Designing a nanobody against an Xre-like antitoxin domain

Our target is the antitoxin Xre-like helix-turn-helix domain-containing protein from an unclassified Microbulbifer.

Target sequence: MAIPAHAPQVSEDQVLLEAVLNTADHLGFKKKELSEIIHLDERTLRRRSGLAPQSAEGQLALLLVRAYRSAFVLMGGEEGARTWFATANRAL

Starting nanobody, numbered sequentially along the chain: QVQLVESGGGLVQAGGSLRLSCAASGSFFILATLGWYRQAPGKQRELVATIRSGGSTNYADSVKGRFTISRDNAKNTVYLQMNSLKPEDTAVYYCRHRQWDGYRPGDYWGQGTQVTVSS

Predicted starting complex, target first:
Amino acid sequence: MAIPAHAPQVSEDQVLLEAVLNTADHLGFKKKELSEIIHLDERTLRRRSGLAPQSAEGQLALLLVRAYRSAFVLMGGEEGARTWFATANRAL
Amino acid sequence: QVQLVESGGGLVQAGGSLRLSCAASGSFFILATLGWYRQAPGKQRELVATIRSGGSTNYADSVKGRFTISRDNAKNTVYLQMNSLKPEDTAVYYCRHRQWDGYRPGDYWGQGTQVTVSS
Repeated sequence: MAIPAHAPQVSEDQVLLEAVLNTADHLGFKKKELSEIIHLDERTLRRRSGLAPQSAEGQLALLLVRAYRSAFVLMGGEEGARTWFATANRAL
Repeated sequence: QVQLVESGGGLVQAGGSLRLSCAASGSFFILATLGWYRQAPGKQRELVATIRSGGSTNYADSVKGRFTISRDNAKNTVYLQMNSLKPEDTAVYYCRHRQWDGYRPGDYWGQGTQVTVSS
């Protein structure tokens, strides 16, 4: 029998930051590359505890997460997604 | 929605080992941050270990060197290898799954699995 314990609350801002950092890890982006994509300088990115979905940086992060998920599904997994992003990044 | 099913709990003597598993369904698991928490009777639920999508880990001081969290992205499963178990490790262990799937944030918990360590 368990009385529901108060687990640490995690805000949407924290979840978005986690997701975009995880996406960058899978794509092989260093912090510098991620900072350029979402328009948030590297020092601020290292210090952040969250990334507001409503902010300009947050919207760019959401787009990156969505693009990765789509590439993962369409290109058959992590390697396909990574290759697609490498190709797409050069075309920009 | 994400569903999490823990398994691998049970009764074990002090000094023994157990491996907990948590299988996720309905999630984009590869981007998720996974964790294990535990709650002993009458106590607050506490962090045991987390593992990020890229594999970096974090442990509570009380379990460092004895417990190892790992993930298998092909099986959508996170594990907790528990070695050198002590009676103080007796608790219900819960899997936690955090993700943003591109559209919605998610923070999900399993139903828990009992671990009992006898002296």

Structures and effects alike are computed, not measured: each outcome reflects how a model rates a predicted interface.

We begin with two nanobody substitutions, G to S at position 54 in CDR2 and D to E at position 101 in CDR3. G54 grazes the target's D25 and H26, while D101 forms a salt bridge and a backbone hydrogen bond with its R69. The design is predicted to perform on par with the starting sequence, which remains the current lead. S54 rests against D25, E101 finds no stable partner, and the nanobody's G102 loses a hydrogen bond. The salt bridge may be dispensable, unless the serine offsets its loss.

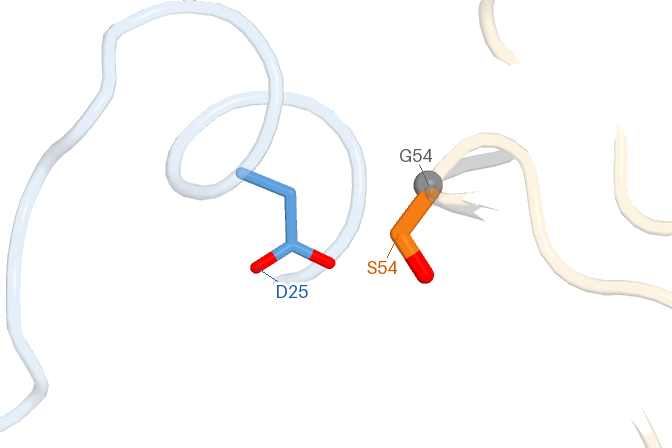
G to S at position 54 near the target's D25, with the old side chain gray, the new one orange and target residues blue. Throughout, dashed lines are the polar contacts of just the one model drawn; the discussion ignores those that don't recur across predictions.

Next is G to Y at position 102 in CDR3, where the backbone hydrogen bonds to the target's R66. Predicted binding stays where it was, and so does the lead. The tyrosine keeps that bond and lies against R66, but the nanobody's Y103 stops doing so, perhaps an even trade.

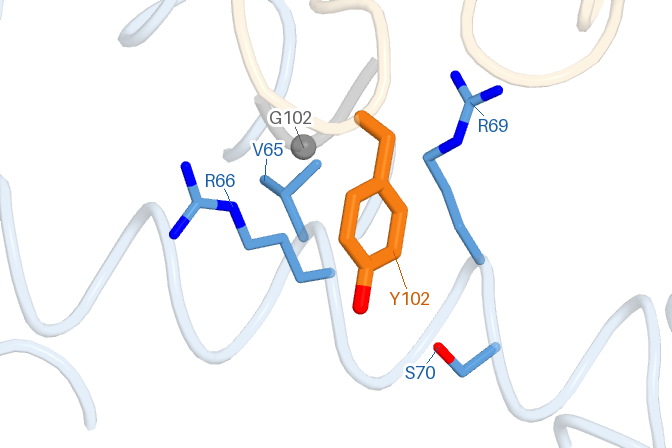
G to Y at position 102, with the target's V65, R66, R69 and S70.

Now take F to Q at position 28 in CDR1 and S to L at position 53 in CDR2. F28 nestles against the target's Y68, R69 and F72; S53 touches its N22 and hydrogen bonds to H26. Carrying both, the nanobody is predicted to be a far weaker binder than the current lead. The model cannot place it reliably, so we cannot tell whether the lost ring, the lost hydroxyl or both are responsible.

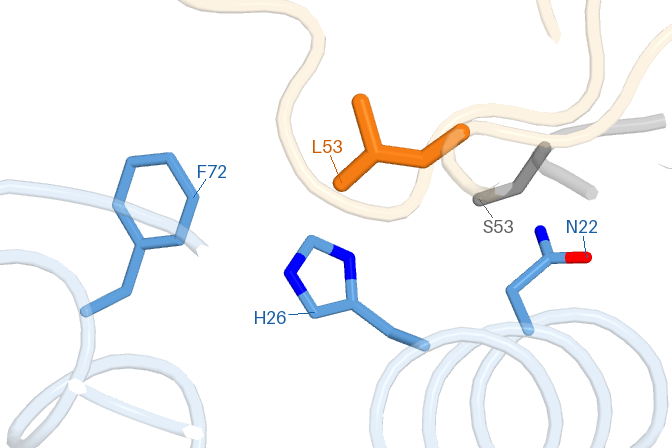
S to L at position 53, with the target's N22, H26 and F72.

We try G to A at position 54 with G to E at position 106 in CDR3. These glycines only brush the target, the first at D25 and H26, the second at V15. The computed verdict is inconsequential, and neither substitution is kept. A54 leans on D25 and E106 makes no lasting contact. Position 54 seems to accept small side chains without reward.

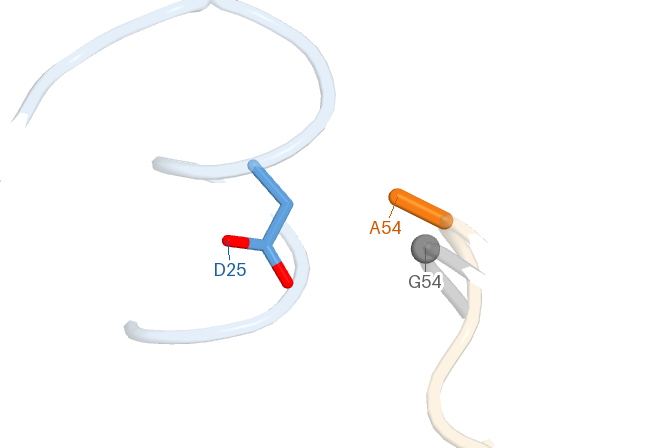
G to A at position 54, with the target's D25.

Within CDR3, we change Q to S at position 99 and P to A at position 105. Q99 skims the target's V15, and P105 sits against its E12 and V15. The pair is predicted to enhance affinity and becomes the current lead. Both new residues keep the old contacts. Elsewhere, the nanobody's T33 reaches the target's E18 and its D107 reaches V10, while its Y103 leaves R66. Smaller residues may let the loop settle differently, though neither can be credited alone.

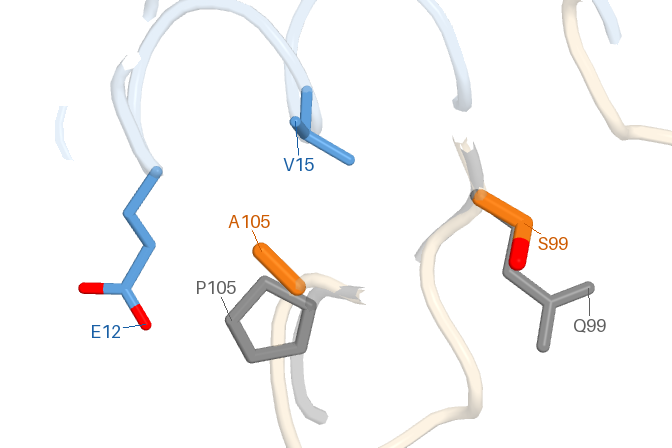
P to A at position 105 and Q to S at position 99, with the target's E12 and V15.

Next door comes G to Y at position 106, where glycine has only a glancing contact with the target's V15. According to the model, this decreases binding, so we keep the glycine. The ring gets no more purchase on V15, and the nanobody's Y103 returns to the target's R66. These contacts do not explain the decline.

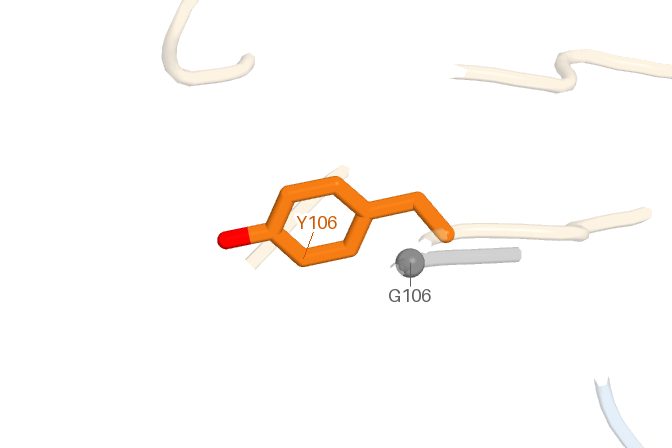
G to Y at position 106, with no target residue close enough to draw.

Consider R to F at position 96, at the base of CDR3. The arginine hydrogen bonds to the backbone of the target's P8. This design is predicted to perform worse than the current lead and is set aside. Phenylalanine cannot donate that bond and holds no consistent contact. The nanobody's framework R45 picks up the target's H6 and P8, apparently without making up the difference.

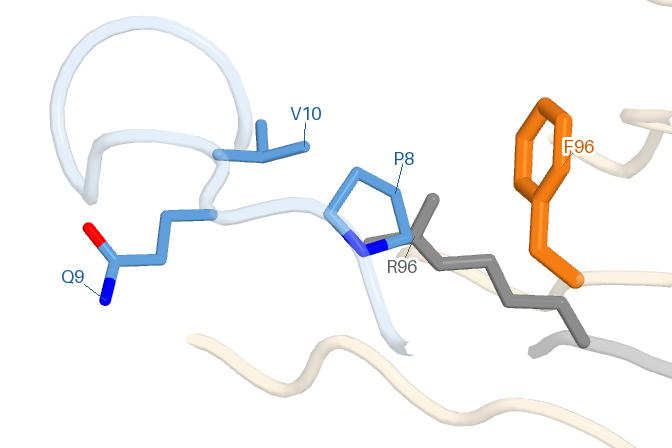
R to F at position 96, with the target's P8, Q9 and V10.

Over in CDR1, we try T to Y at position 33. The threonine touches the target's E18 and hydrogen bonds to its N22. Modelled binding gets worse, and threonine stays. Tyrosine still meets E18 but loses the bond to N22, probably because its hydroxyl sits too far from the backbone.

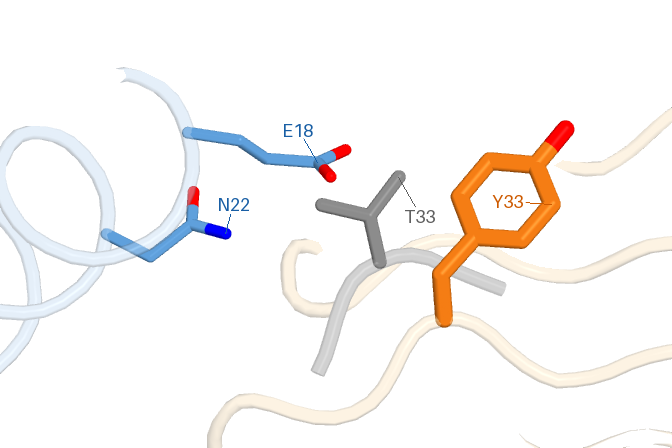
T to Y at position 33, with the target's E18 and N22.

Then comes R to M at position 98 in CDR3, where arginine lies against the target's V10 and forms a salt bridge with its E18. With methionine, the nanobody is expected to be a weaker binder than the current lead, which stands. M98 preserves the V10 contact but has no charge. The nanobody's R52 and T33 make polar contacts with E18 instead, yet these seem a poor replacement.

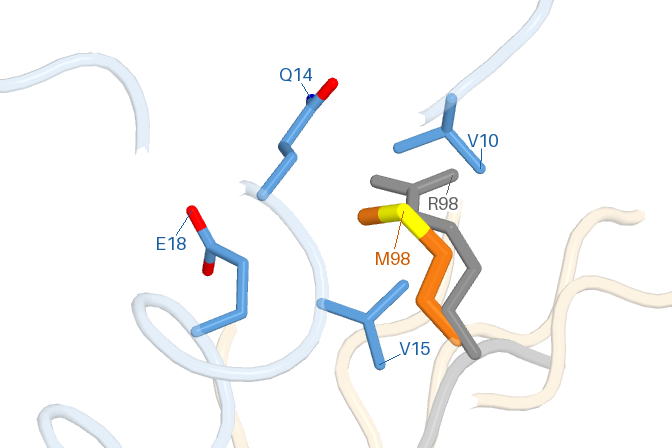
R to M at position 98, with the target's V10, Q14, V15 and E18.

We now combine L to Q at position 31 in CDR1 with G to Y at position 102. L31 touches the target's N22, T23 and Y68, with a backbone hydrogen bond to N22; G102 bonds through its backbone to the target's R66. The computed verdict is beneficial, and both enter the current lead. Q31 keeps the N22 bond and Y68 contact, adding hydrogen bonds to the target's T23, R69 and V65 backbone. Y102 again lies along R66. Since that tyrosine alone was neutral in an earlier lead, the likelier contributor is glutamine, which satisfies polar groups that leucine cannot.

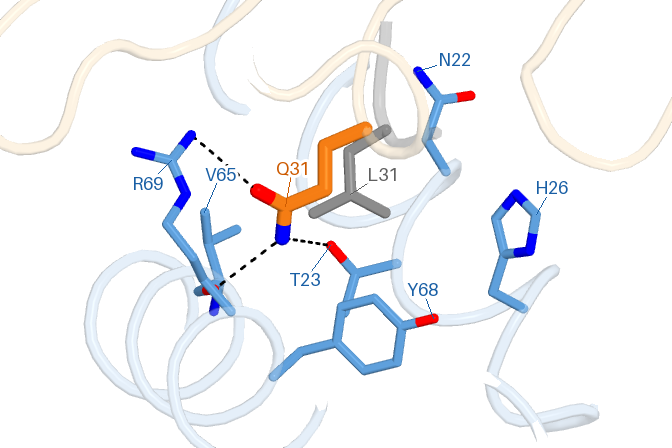
L to Q at position 31, with the target's N22, T23, H26, V65, Y68 and R69.

From here, we try Q to H at position 31 with T to Y at position 33. Q31 holds those hydrogen bonds, and T33 meets the target's E18 and N22. The pair is predicted to reduce affinity sharply and is dropped. The nanobody shifts on the target: H31 merely grazes E18, A19 and N22, while Y33 touches V10 and E18. The nanobody's I30 also loses the target's H26 and F72. Tyrosine was already unfavorable here, and losing the glutamine's bonds probably compounds the cost.

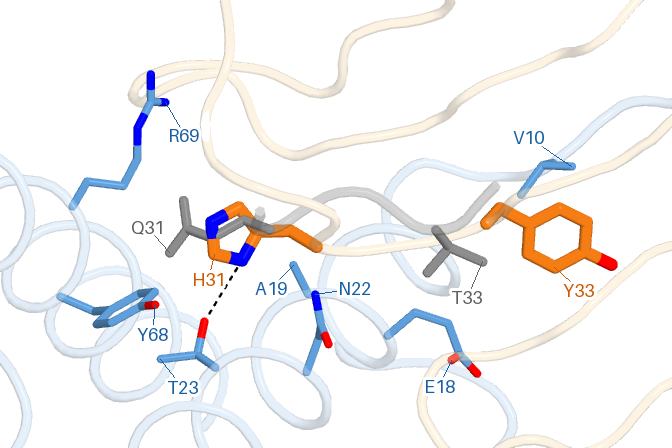
Q to H at position 31 and T to Y at position 33, with the target's V10, E18, A19, N22, T23, Y68 and R69.

Staying in CDR1, we change I to S at position 30 and T to V at position 33. I30 fits against the target's H26, Y68 and F72, with a backbone hydrogen bond to H26; T33 touches E18 and bonds to N22. In the model, binding decreases greatly, so the lead is unchanged. S30 retains only H26, and V33 only E18. Valine resembles threonine in size but lacks its hydroxyl, while serine is too small to cover the aromatic rings. Either loss could matter.

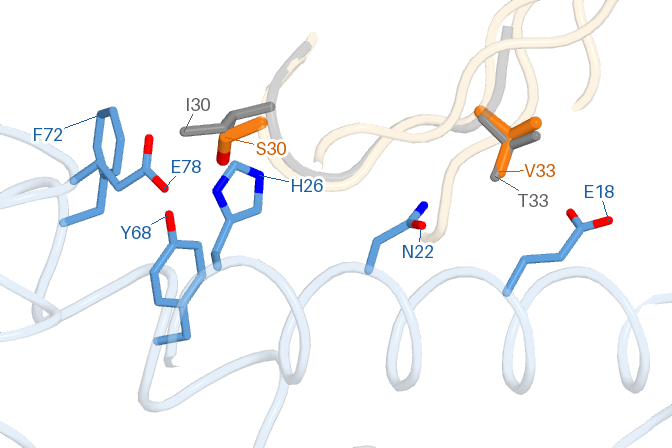
I to S at position 30 and T to V at position 33, with the target's E18, N22, H26, Y68, F72 and E78.

Back in CDR3 is Y to N at position 103, where tyrosine now hardly reaches the target's R66. The design is predicted to perform on par with the current lead and is not adopted. Asparagine hydrogen bonds to R66, but a bond that presumably competes with water may be worth little.

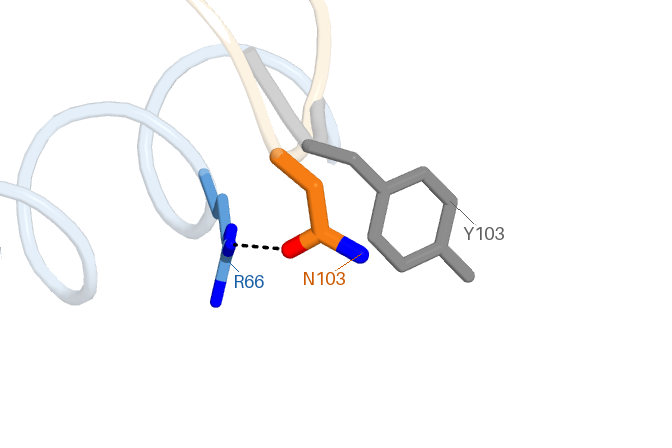
Y to N at position 103, with the target's R66.

Now for S to Y at position 53 with S to D at position 99. S53 touches and hydrogen bonds to the target's N22 and H26, while S99 skims its V15. Predicted binding gets worse, and both serines stay. Y53 contacts the target's D25, H26 and E78, bonding to E78 but giving up the serine's bonds. D99 still only skims V15. The bulky ring may suit this spot poorly, or the added negative charge may be unwelcome near an acidic helix.

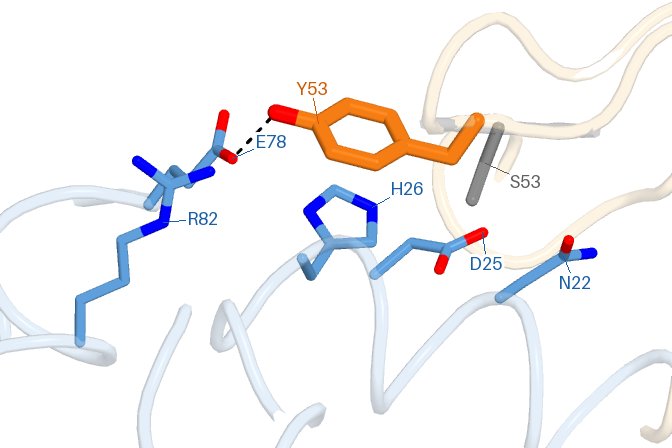
S to Y at position 53, with the target's N22, D25, H26, E78 and R82.

We turn to A to L at position 32 in CDR1, whose backbone hydrogen bonds to the target's N22. Carrying leucine, the nanobody is predicted to be a much weaker binder than the current lead, and alanine is retained. No trustworthy arrangement emerges. With the backbone so near the target's helix, there is plausibly no room for a larger side chain.

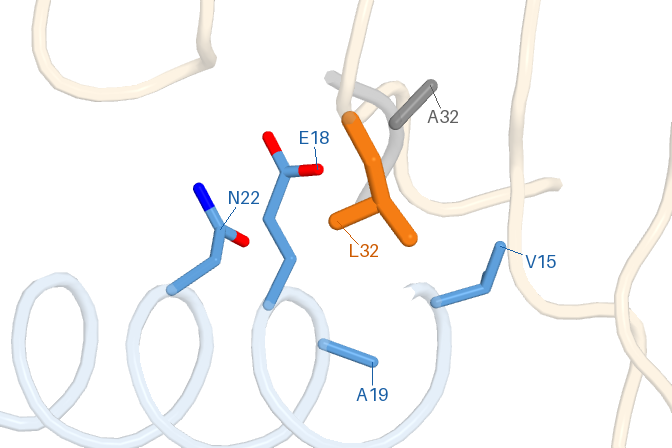
A to L at position 32, with the target's V15, E18, A19 and N22.

In CDR3, we pair R to Y at position 96 with W to Y at position 100. R96 bonds to the target's P8 backbone, and W100 fills a largely hydrophobic patch formed by its E12, V15, L16, P53 and L62. The computed verdict is strongly detrimental, so both are discarded. Y96 has no stable contact. Y100 touches the same patch and adds hydrogen bonds to the target's E12 and R69, but the nanobody's F28 and I30 lose contacts. Losing R96 was unfavorable before, and the smaller ring at 100 may add to the cost.

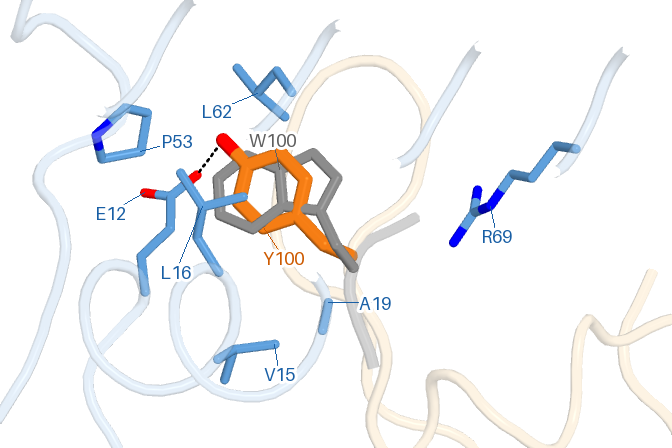
W to Y at position 100, with the target's E12, V15, L16, A19, P53, L62 and R69.

In CDR2, we try G to S at position 55, where glycine has no regular contact with the target. The substitution is predicted to enhance affinity and joins the current lead. Serine makes no regular contact either. However, the nanobody's R52 now lies against the target's L21 and N22 and hydrogen bonds to N22, which its S53 releases. The effect is probably indirect, through the shape of the loop.

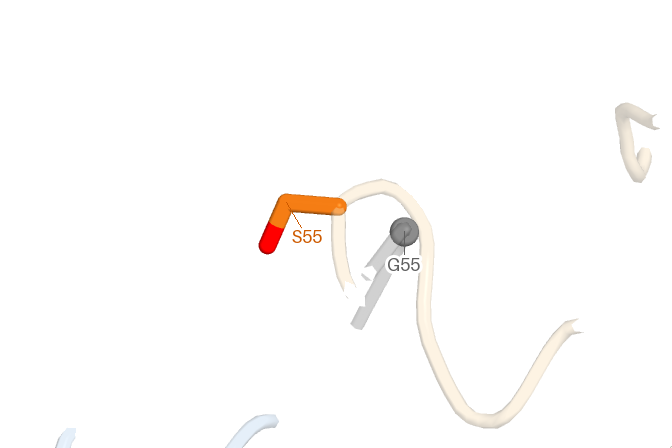
G to S at position 55, with no target residue close enough to draw.

That design is the best overall, with a confidently modelled interface and predicted binding far better than at the start. It carries L to Q at position 31, G to S at 55, Q to S at 99, G to Y at 102 and P to A at 105.

Final sequence: QVQLVESGGGLVQAGGSLRLSCAASGSFFIQATLGWYRQAPGKQRELVATIRSGSSTNYADSVKGRFTISRDNAKNTVYLQMNSLKPEDTAVYYCRHRSWDYYRAGDYWGQGTQVTVSS

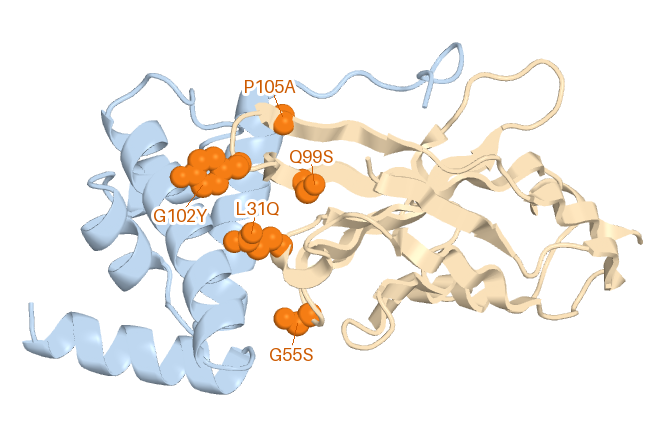
The whole final complex, with the target pale blue, the nanobody pale orange and side chains that differ from the start as orange spheres.

So what does this target want? The predictions favor a close polar fit around its N22, with the nanobody offering glutamine at 31, a small alanine at 32 and threonine's hydroxyl at 33. They favor arginine at 96 for the target's P8 backbone and at 98 for its E18, while the nanobody's R52 pairs with the target's D25. Hydrophobic cover comes from the nanobody's F28 and I30 on the target's F72 region, and from its W100 on the patch around V15 and L62, though these three were only ever changed alongside another position.

Around that core, the predictions favor small residues: serine at 53, 55 and 99, and alanine at 105. Nanobody positions 54, 101, 102 and 103 appear tolerant of the substitutions tried. What to avoid, on this computed evidence, is bulk at 32, 33 and probably 53, tyrosine at 106, and uncharged replacements for the arginines at 96 and 98.